Tuning a minibinder against a Paenibacillus DUF4367 domain

The surface this binder covers is a face of beta strands and the loops beside it, where aromatic and aliphatic side chains lie among charged ones. It belongs to a DUF4367 domain-containing protein from Paenibacillus, and the sequence shown may be just one domain of that protein.

Target: MICILLAFTVHPVVHAEPVHDKKPEVGYGYDAPLRIKKPIHPEVPKSWRLETKKFENSILLAYFDSDDNDLIMTIFEENRRSMVPVAQSEQTVINNTTYSFYPWKSKQRGWVLRWVKGDVYFEMSSFTLNVDEMITIAETITKQVKE

Starting binder: MTLLERVRAGERLTPAEEAELAREYAPADASPGLLGDLAFFLDRLRRRYQDRRENPGADPAPLRRFKRRVLKALRGRIAEDLVEAFFAEMEADD

Predicted starting complex, target first:
């Protein structure tokens, strides 16, 4: 009688639980020096003007329209990290690289694209580009990064 | 003087102060890229304010246009207080 109850009652809370929470320190408080020495530049139109800002542990690329200084996109590059889940995120896999993207929370049009290749985490934001354009540009970065 | 007031005064911030200011106006769930974008634009804004302070007779329209572009690019991604502060400064320049 007791054995039956134990065996029977176990059916699991097959959880819809978070699949698993890995040790989060990998995604937080990571302080290792930036492994990449130089920005990894996408292939973009030559008319785009670039500004670069180096932070202690990361590099930001900002691309502007050369004629009117409108921001086209930014690309953030840092040492590889786990991506925090985003509820509205979608994914596309191209050449074994997963590109994750989600819209800005505002009514304004805008996208965030995130991916990892080798030891580098990349995050691209744009108000003016669509996701397909962003992924095309991201692929030109990805092909430069070794495993 | 707050870090934002120093930016408006055109005063340079240390990297740690830049990160602190960016975090102050970011949502709690801000991505690393959003924090980087905020710090980048705050520094560019600071440079514009420094230029205005050093060249008080200069045409204000470029700074006004830059502030509007930044607000458009970041609206809905940054704290409402930061948006309101930039909006108030735009009106003062108009």
């Amino acid at each position: 009688m007791i054995c039956i109850l134990l065996a029977f009652t176990v059916h699991p809370v097959v959880h819809a639980e978070p699949v698993h929470d890995k040790k989060p320190e990998v995604g937080y408080g990571y302080d290792a020096p930036l492994r990449i020495k130089k920005p990894i530049h996408p292939e973009v139109p030559k008319s785009w003007r670039l500004e670069t800002k180096k932070f202690e542990n990361s590099i930001l690329l900002a691309y502007f329209d050369s004629d009117d200084n409108d921001l086209i996109m930014t690309i953030f590059e840092e040492n590889r990290r786990s991506m925090v889940p985003v509820a509205q995120s979608e994914q596309t896999v191209i050449n074994n690289t997963t590109y994750s993207f989600y819209p800005w929370k505002s009514k304004q049009r805008g996208w965030v694209l995130r991916w990892v290749k080798g030891d580098v985490y990349f995050e691209m934001s744009s108000f003016t580009l669509n996701v397909d354009e962003m992924i095309t540009i991201a692929e030109t970065i990805t092909k430069q990064v070794k495993e | 003087m707050t870090l934002l007031e120093r930016v408006r005064a055109g005063e340079r911030l240390t990297p740690a102060e830049e990160a602190e200011l960016a975090r102050e106006y970011a949502p709690a769930d801000a991505s690393p890229g959003l924090l980087g974008d905020l710090a980048f634009f705050l520094d560019r804004l600071r440079r514009r304010y420094q230029d205005r302070r050093e060249n008080p007779g200069a045409d204000p329209a470029p700074l006004r246009r830059f502030k509007r572009r930044v607000l458009k690019a970041l609206r809905g991604r940054i704290a409402e207080d930061l948006v309101e502060a930039f909006f108030a400064e735009m009106e003062a320049d108009d």

The structures here are models, and every statement about binding is a prediction drawn from them, not a measurement.

The binder is a helical protein of 94 residues. Its third helix lies across the target's strands, while its fourth helix and the following loop meet the target's loops. Each candidate is made from, and compared with, the incumbent, the best design so far.

Consider F40Y/R47K/R77K, which is predicted to leave binding about where it was. On the binder's third helix, Tyr40 keeps the phenylalanine's place against target Glu51, Lys53, Leu60, Ala62 and Phe64 and adds a hydrogen bond to Glu51, but Lys47 gives up the arginine's salt bridge to that glutamate. In the binder's loop, Lys77 rests on target Trp104 and hydrogen-bonds to Ser125, as arginine did. The pose shifts, gains and losses may cancel, and the starting design remains the incumbent.

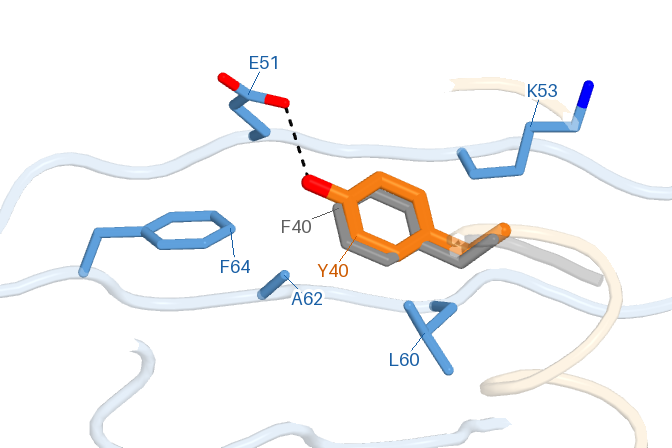
F40Y beside target Glu51, Lys53, Leu60, Ala62 and Phe64, with the old side chain gray, the new one orange and target residues blue. Each close-up shows one of several predicted models, with close polar atoms joined by dashes; the description keeps to bonds found in a majority of the models.

The predicted grip of the R77V variant on the target loosens drastically, and no reliable pose emerges. A short, branched, uncharged valine probably cannot both lie along target Trp104 and reach Ser125, and it has no side-chain hydrogen bond to offer. Arg77 stays.

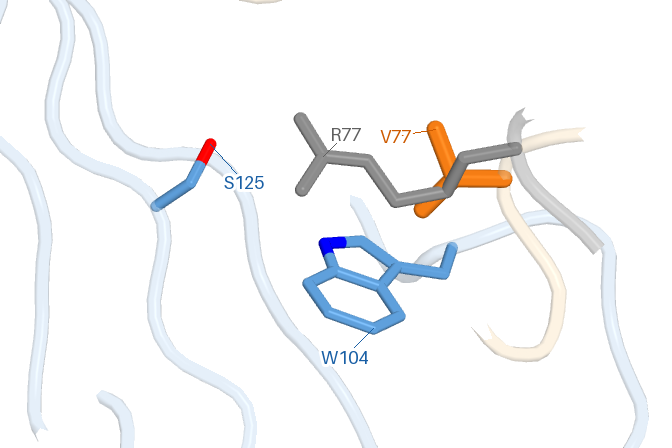
R77V laid onto the earlier pose, with target Trp104 and Ser125.

What E80D produces in the model is tighter binding. Position 80, in the binder's fifth helix, has no lasting contact with the target as either acid. The pose shifts, however: binder Arg44 trades its packing on target Glu51 for a hydrogen bond to the Thr52 backbone, and binder Gly76 pairs backbones with target Lys105, while binder Lys72 loses a backbone bond to Gln108. The benefit appears indirect, and this candidate becomes the incumbent.

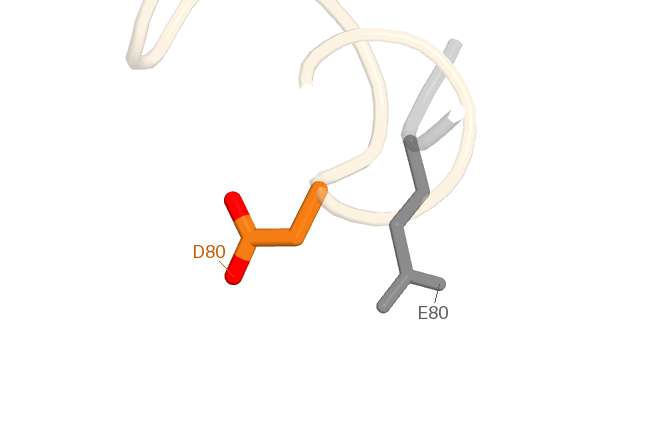
E80D, with no target residue near enough to draw.

Consider R77Q, which is expected to weaken binding severely. The complex cannot be modelled with confidence. Glutamine can donate hydrogen bonds, but it is shorter than arginine and neutral, so polarity alone seems insufficient beside target Trp104 and Ser125. The mutation is dropped.

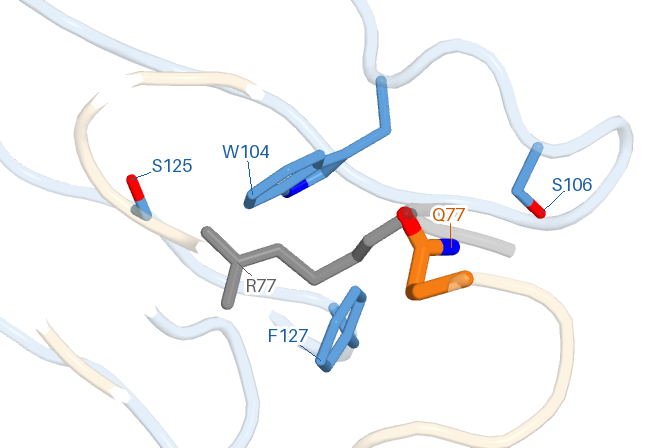
R77Q with target Trp104, Ser106, Ser125 and Phe127.

The modelled grip of the V83L variant tightens. Neither valine nor leucine at this fifth-helix position holds a contact with the target. Yet the pose adjusts, bringing binder Arg69 against target Phe64 and giving binder Lys72 and Arg75 backbone hydrogen bonds to target Arg109. Leucine may settle the binder's own helices in a way that presents this region better. The new incumbent carries E80D/V83L.

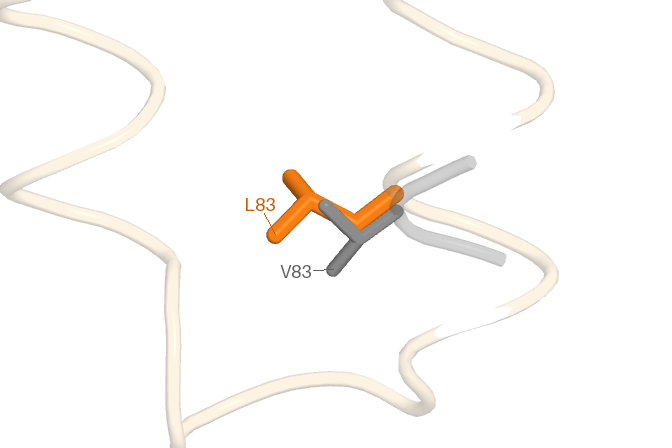
V83L, with no target residue within drawing range.

What E18R/R69H/R77M produces is far weaker predicted binding, with no dependable pose. Glu18, in the binder's second helix, had a salt bridge with target Lys53, which arginine would tend to repel. Arg69, in the fourth helix, lay against target Phe64, Asn69 and Asp70, and methionine removes the charge and hydrogen-bond donors of binder Arg77. The damage cannot be assigned to any one mutation, and none is kept.

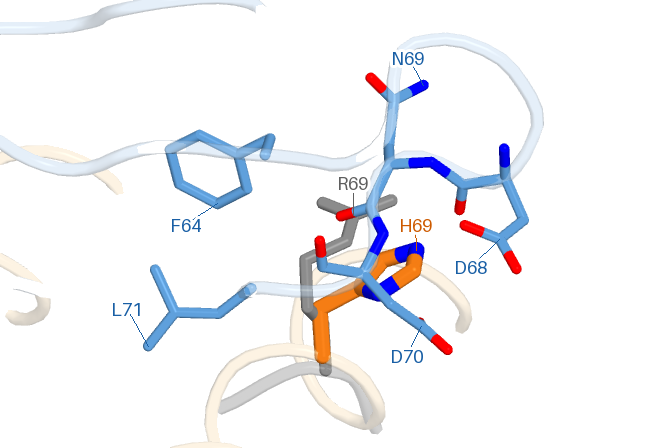
R69H laid onto the earlier pose, with target Phe64, Asp68, Asn69, Asp70 and Leu71.

Consider R8K/G36A/M90L, which is predicted to improve binding. Positions 8 and 90, in the binder's first and fifth helices, make no sustained target contact before or after. In the third helix, Gly36 only grazed target Phe55, Leu60 and Phe76, whereas Ala36 sits against both phenylalanines. A methyl group plausibly fills a small hydrophobic gap, and alanine also favors helix formation, though the mutation is not tested alone. All three join the incumbent.

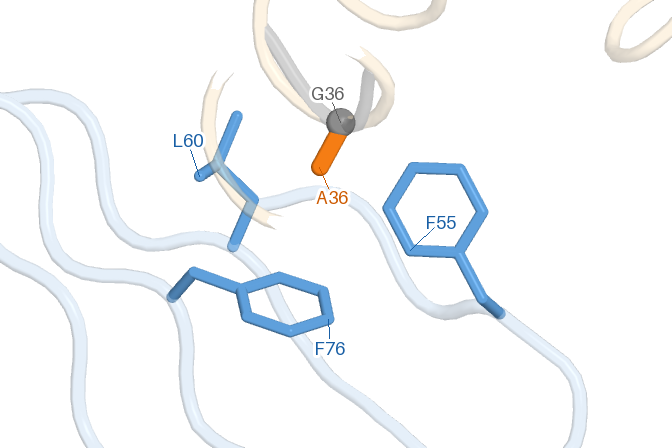
G36A with target Phe55, Leu60 and Phe76.

The computed grip of the A36V variant loosens sharply, leaving no trustworthy pose. The space against target Phe55 and Phe76 apparently accommodates a methyl group but not a branched side chain, which could push the helix off the strands. Ala36 is retained.

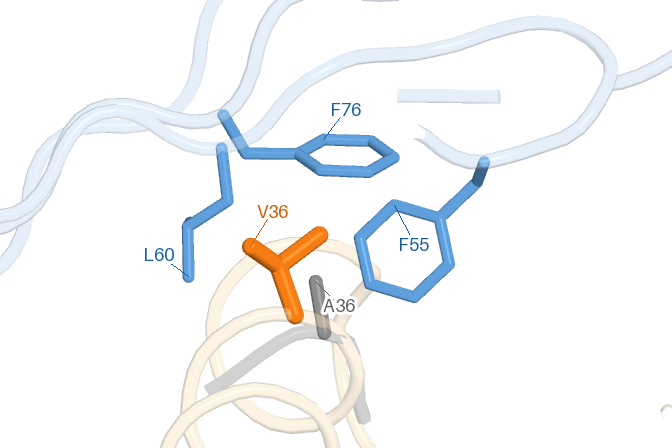
A36V laid onto the earlier pose, with target Phe55, Leu60 and Phe76.

What R44H/K72W/G76E produces is much weaker modelled binding. On the third helix, His44 hydrogen-bonds to target Glu51 but lacks the arginine's salt bridge and its bond to Thr52. On the fourth, Trp72 abandons the lysine's contacts with target Asp70, Arg109 and Phe127. In the loop, Glu76 adds contacts with target Trp104 and Ser106. As the pose shifts, binder Asp80 replaces Asp29 in pairing with target Lys105. The gains seem too small to repay the losses, and the incumbent stands.

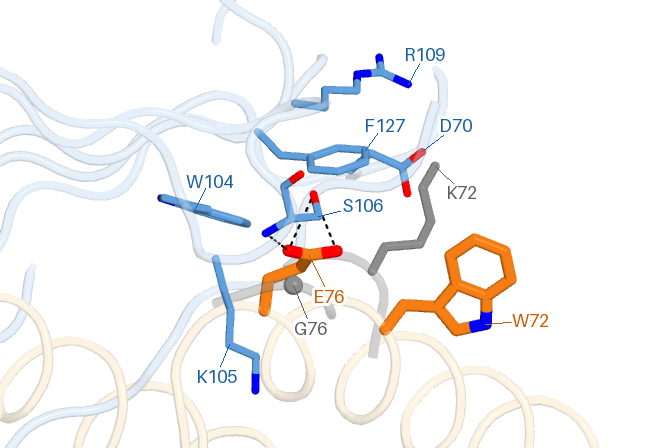
G76E/K72W with target Asp70, Trp104, Lys105, Ser106, Arg109 and Phe127.

Consider D43E, which is expected to make little difference to binding. Asp43, on the binder's third helix, leans on target Lys53 and forms a salt bridge with it, while the longer glutamate hardly meets it. That pairing may be dispensable, perhaps because binder Glu18 also serves the lysine. The incumbent keeps Asp43.

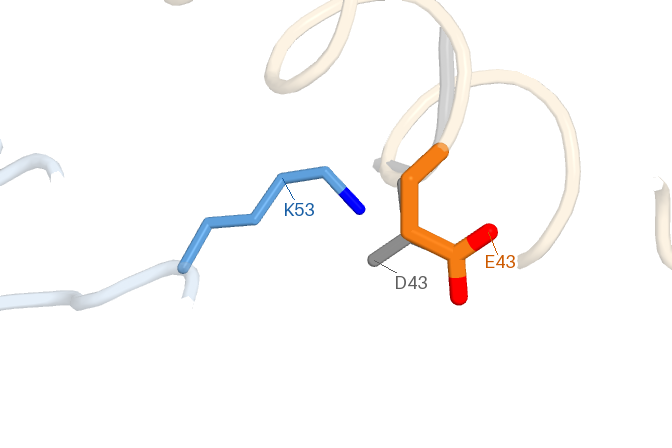
D43E with target Lys53.

The predicted grip of the G76T variant loosens. Threonine lies against target Trp104 and Ser106, but the glycine's backbone hydrogen bonds to Lys105 and Ser106 disappear, as do those from binder Lys72 and Arg75 to target Arg109. A side chain branched so close to the backbone probably disturbs the loop shape that permits these bonds. Gly76 stays.

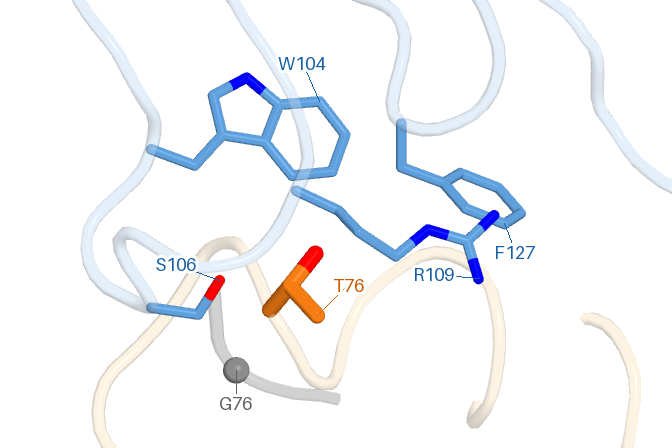
G76T with target Trp104, Ser106, Arg109 and Phe127.

What R69L produces is essentially unaltered predicted binding. In the incumbent, this fourth-helix arginine forms a salt bridge with target Asp70 and hydrogen-bonds to the backbone of Asp68 and Asn69. Leucine instead nestles against Phe64 and Asp70. Nonpolar contact seems able to stand in for polar contact here, but without an advantage it is not adopted.

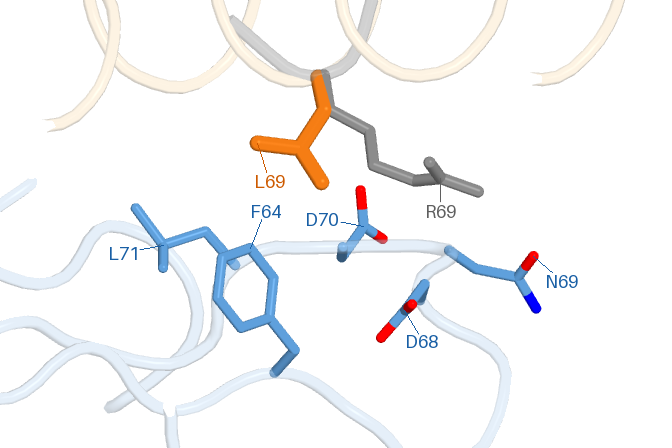
R69L with target Phe64, Asp68, Asn69, Asp70 and Leu71.

Consider D37Q, which leaves computed binding roughly level. On the third helix, Gln37 still touches target Thr74 but loses the aspartate's hydrogen bond to it. Binder Arg77 gains a salt bridge with target Glu123, and binder Phe41 leaves target Leu71. The exchange looks even, so the incumbent is unchanged.

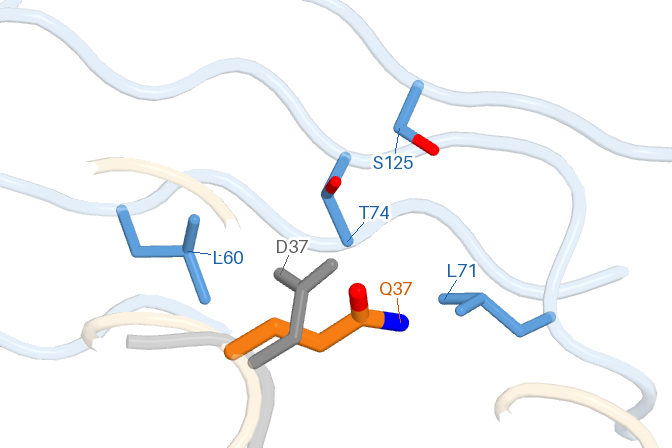
D37Q with target Leu60, Leu71, Thr74 and Ser125.

The modelled grip of the F40K variant loosens greatly, and no convincing pose remains. Binder Phe40 covers target Leu60, Ala62 and Phe64, flanked by Glu51 and Lys53. Lysine would remove the flat ring and place a charge on a nonpolar floor beside another lysine, which likely explains the result. Phe40 is kept.

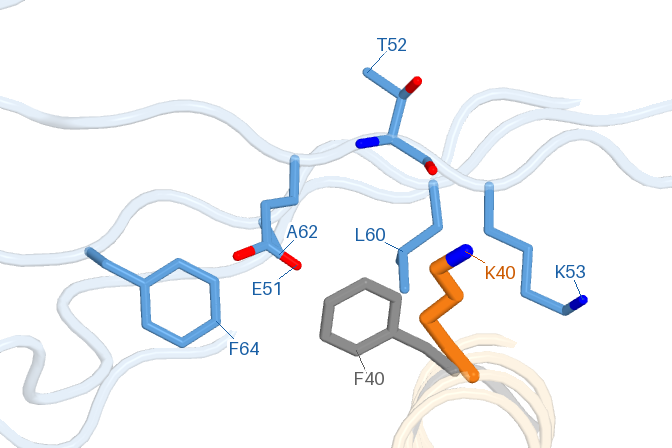
F40K laid onto the earlier pose, with target Glu51, Thr52, Lys53, Leu60, Ala62 and Phe64.

What F40M/R44S/R69Y produces is far weaker expected binding. Met40 reaches only target Leu60 and Ala62, and Ser44 loses the arginine's hold on Glu51 and Thr52. Tyr69 exchanges the arginine's polar bonds for contact with target Asp70, Leu71 and Phe127, while some backbone bonds from the binder's loop vanish. The thinner coverage by the third helix is a plausible cause, though not an isolated one. The candidate is set aside.

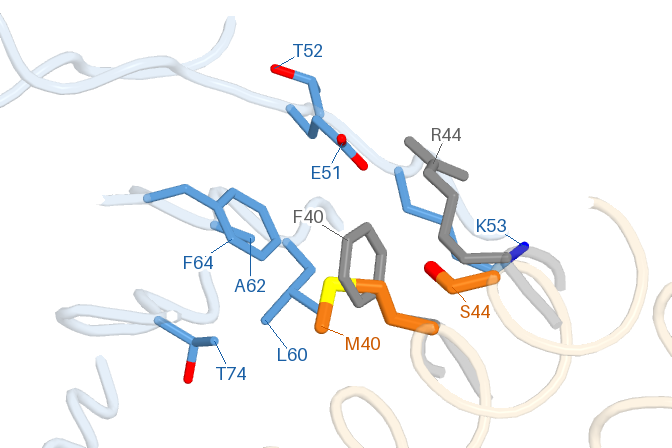
F40M/R44S with target Glu51, Thr52, Lys53, Leu60, Ala62 and Phe64.

Consider A9R/D37E/A39I, which is predicted to bind about as well as the incumbent. Position 9, in the binder's first helix, stays clear of the target. Glu37 preserves the hydrogen bond to target Thr74, and Ile39 meets Phe55 as alanine did. As with D37Q, binder Arg77 gains target Glu123 while binder Phe41 loses Leu71. These sites appear to have room for larger side chains, but nothing is carried forward.

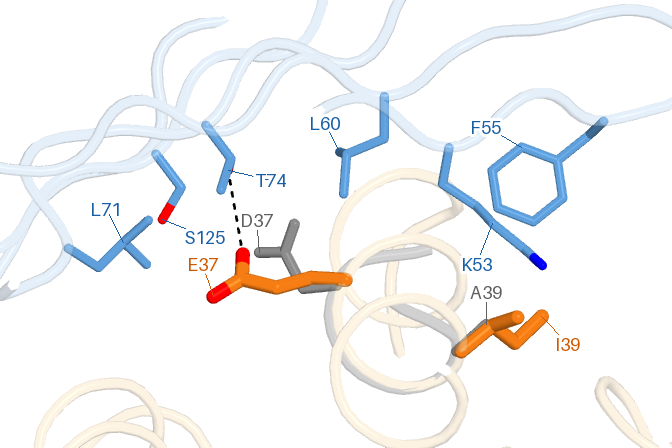
D37E/A39I with target Lys53, Phe55, Leu60, Leu71, Thr74 and Ser125.

The computed grip of the D43N/R44A/R77M variant loosens dramatically. The binder adopts a different pose, in which none of the new residues keeps a stable target contact. Gone are the third helix's salt bridges from these positions to target Lys53 and Glu51, and the arginine's hold on Trp104 and Ser125. Removing these charges together probably unmoors both the helix and the loop, and the incumbent remains.

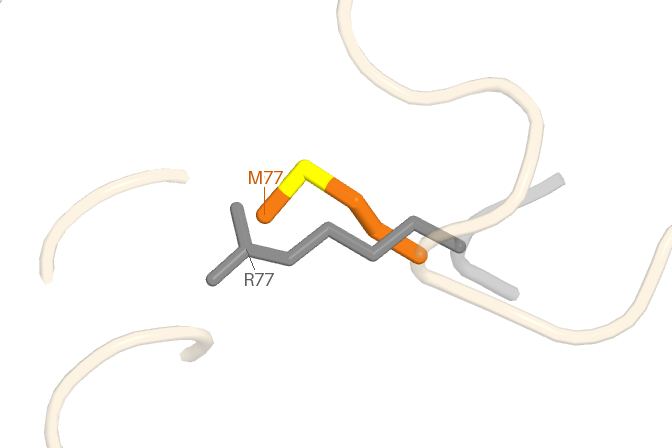
R77M, with the old binder laid onto the new pose and no target residue near enough to draw.

What A73I produces is weaker predicted binding. Ala73, on the fourth helix, just brushes target Leu71, Trp104 and Phe127. Isoleucine presses against Leu71, but the backbone bonds from binder Lys72 and Arg75 to target Arg109 are lost, along with the packing of binder Asp43 on Lys53. The extra bulk may prop the helix away from the surface, and Ala73 stays.

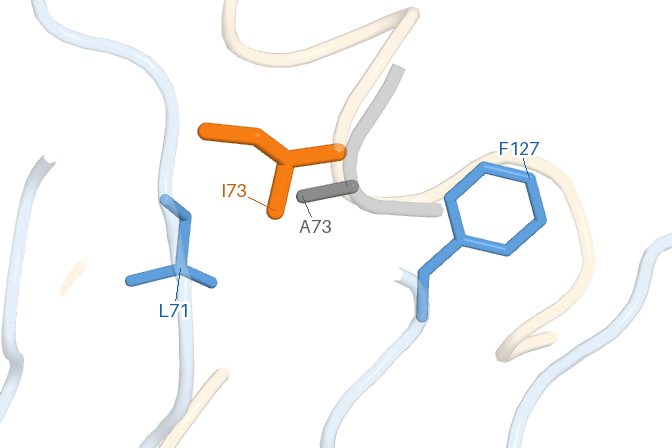
A73I with target Leu71 and Phe127.

The best design overall is therefore R8K/G36A/E80D/V83L/M90L. It has a confidently modelled interface and is predicted to bind far better than the starting design.

Final binder: MTLLERVKAGERLTPAEEAELAREYAPADASPGLLADLAFFLDRLRRRYQDRRENPGADPAPLRRFKRRVLKALRGRIADDLLEAFFAELEADD

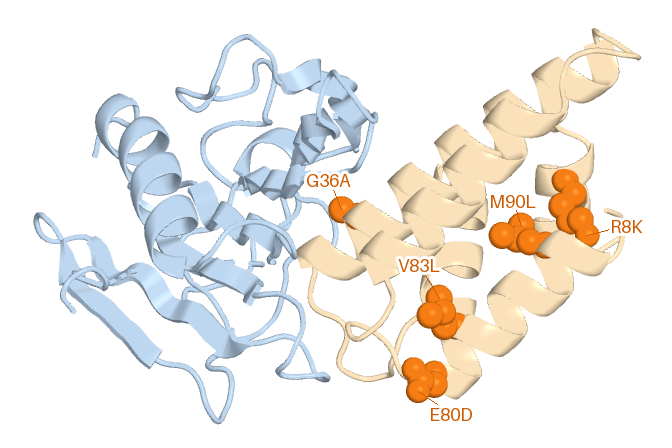
The final complex, with the target pale blue, the binder pale orange and side chains that differ from the start as orange spheres.

Against this target, the predictions favor an aromatic ring at binder position 40, over target Leu60, Ala62 and Phe64, and a long, positive side chain at 77, beside target Trp104 and Ser125. They favor small residues where the chains approach closely: alanine at 36 against target Phe55 and Phe76, alanine at 73, and glycine at 76 for backbone pairing with target Lys105 and Ser106. Binder Arg44 and Lys72, facing target Glu51 and Asp70, seem worth keeping, although they are only changed alongside other mutations.

Binder positions 37, 39, 43 and 69 look more tolerant, and Asp80 and Leu83 show that residues outside the interface can improve the predicted fit. The models argue against lysine at 40, a neutral residue at 77, and branched side chains at 36, 73 or 76, where any added contact seems to cost more than it brings.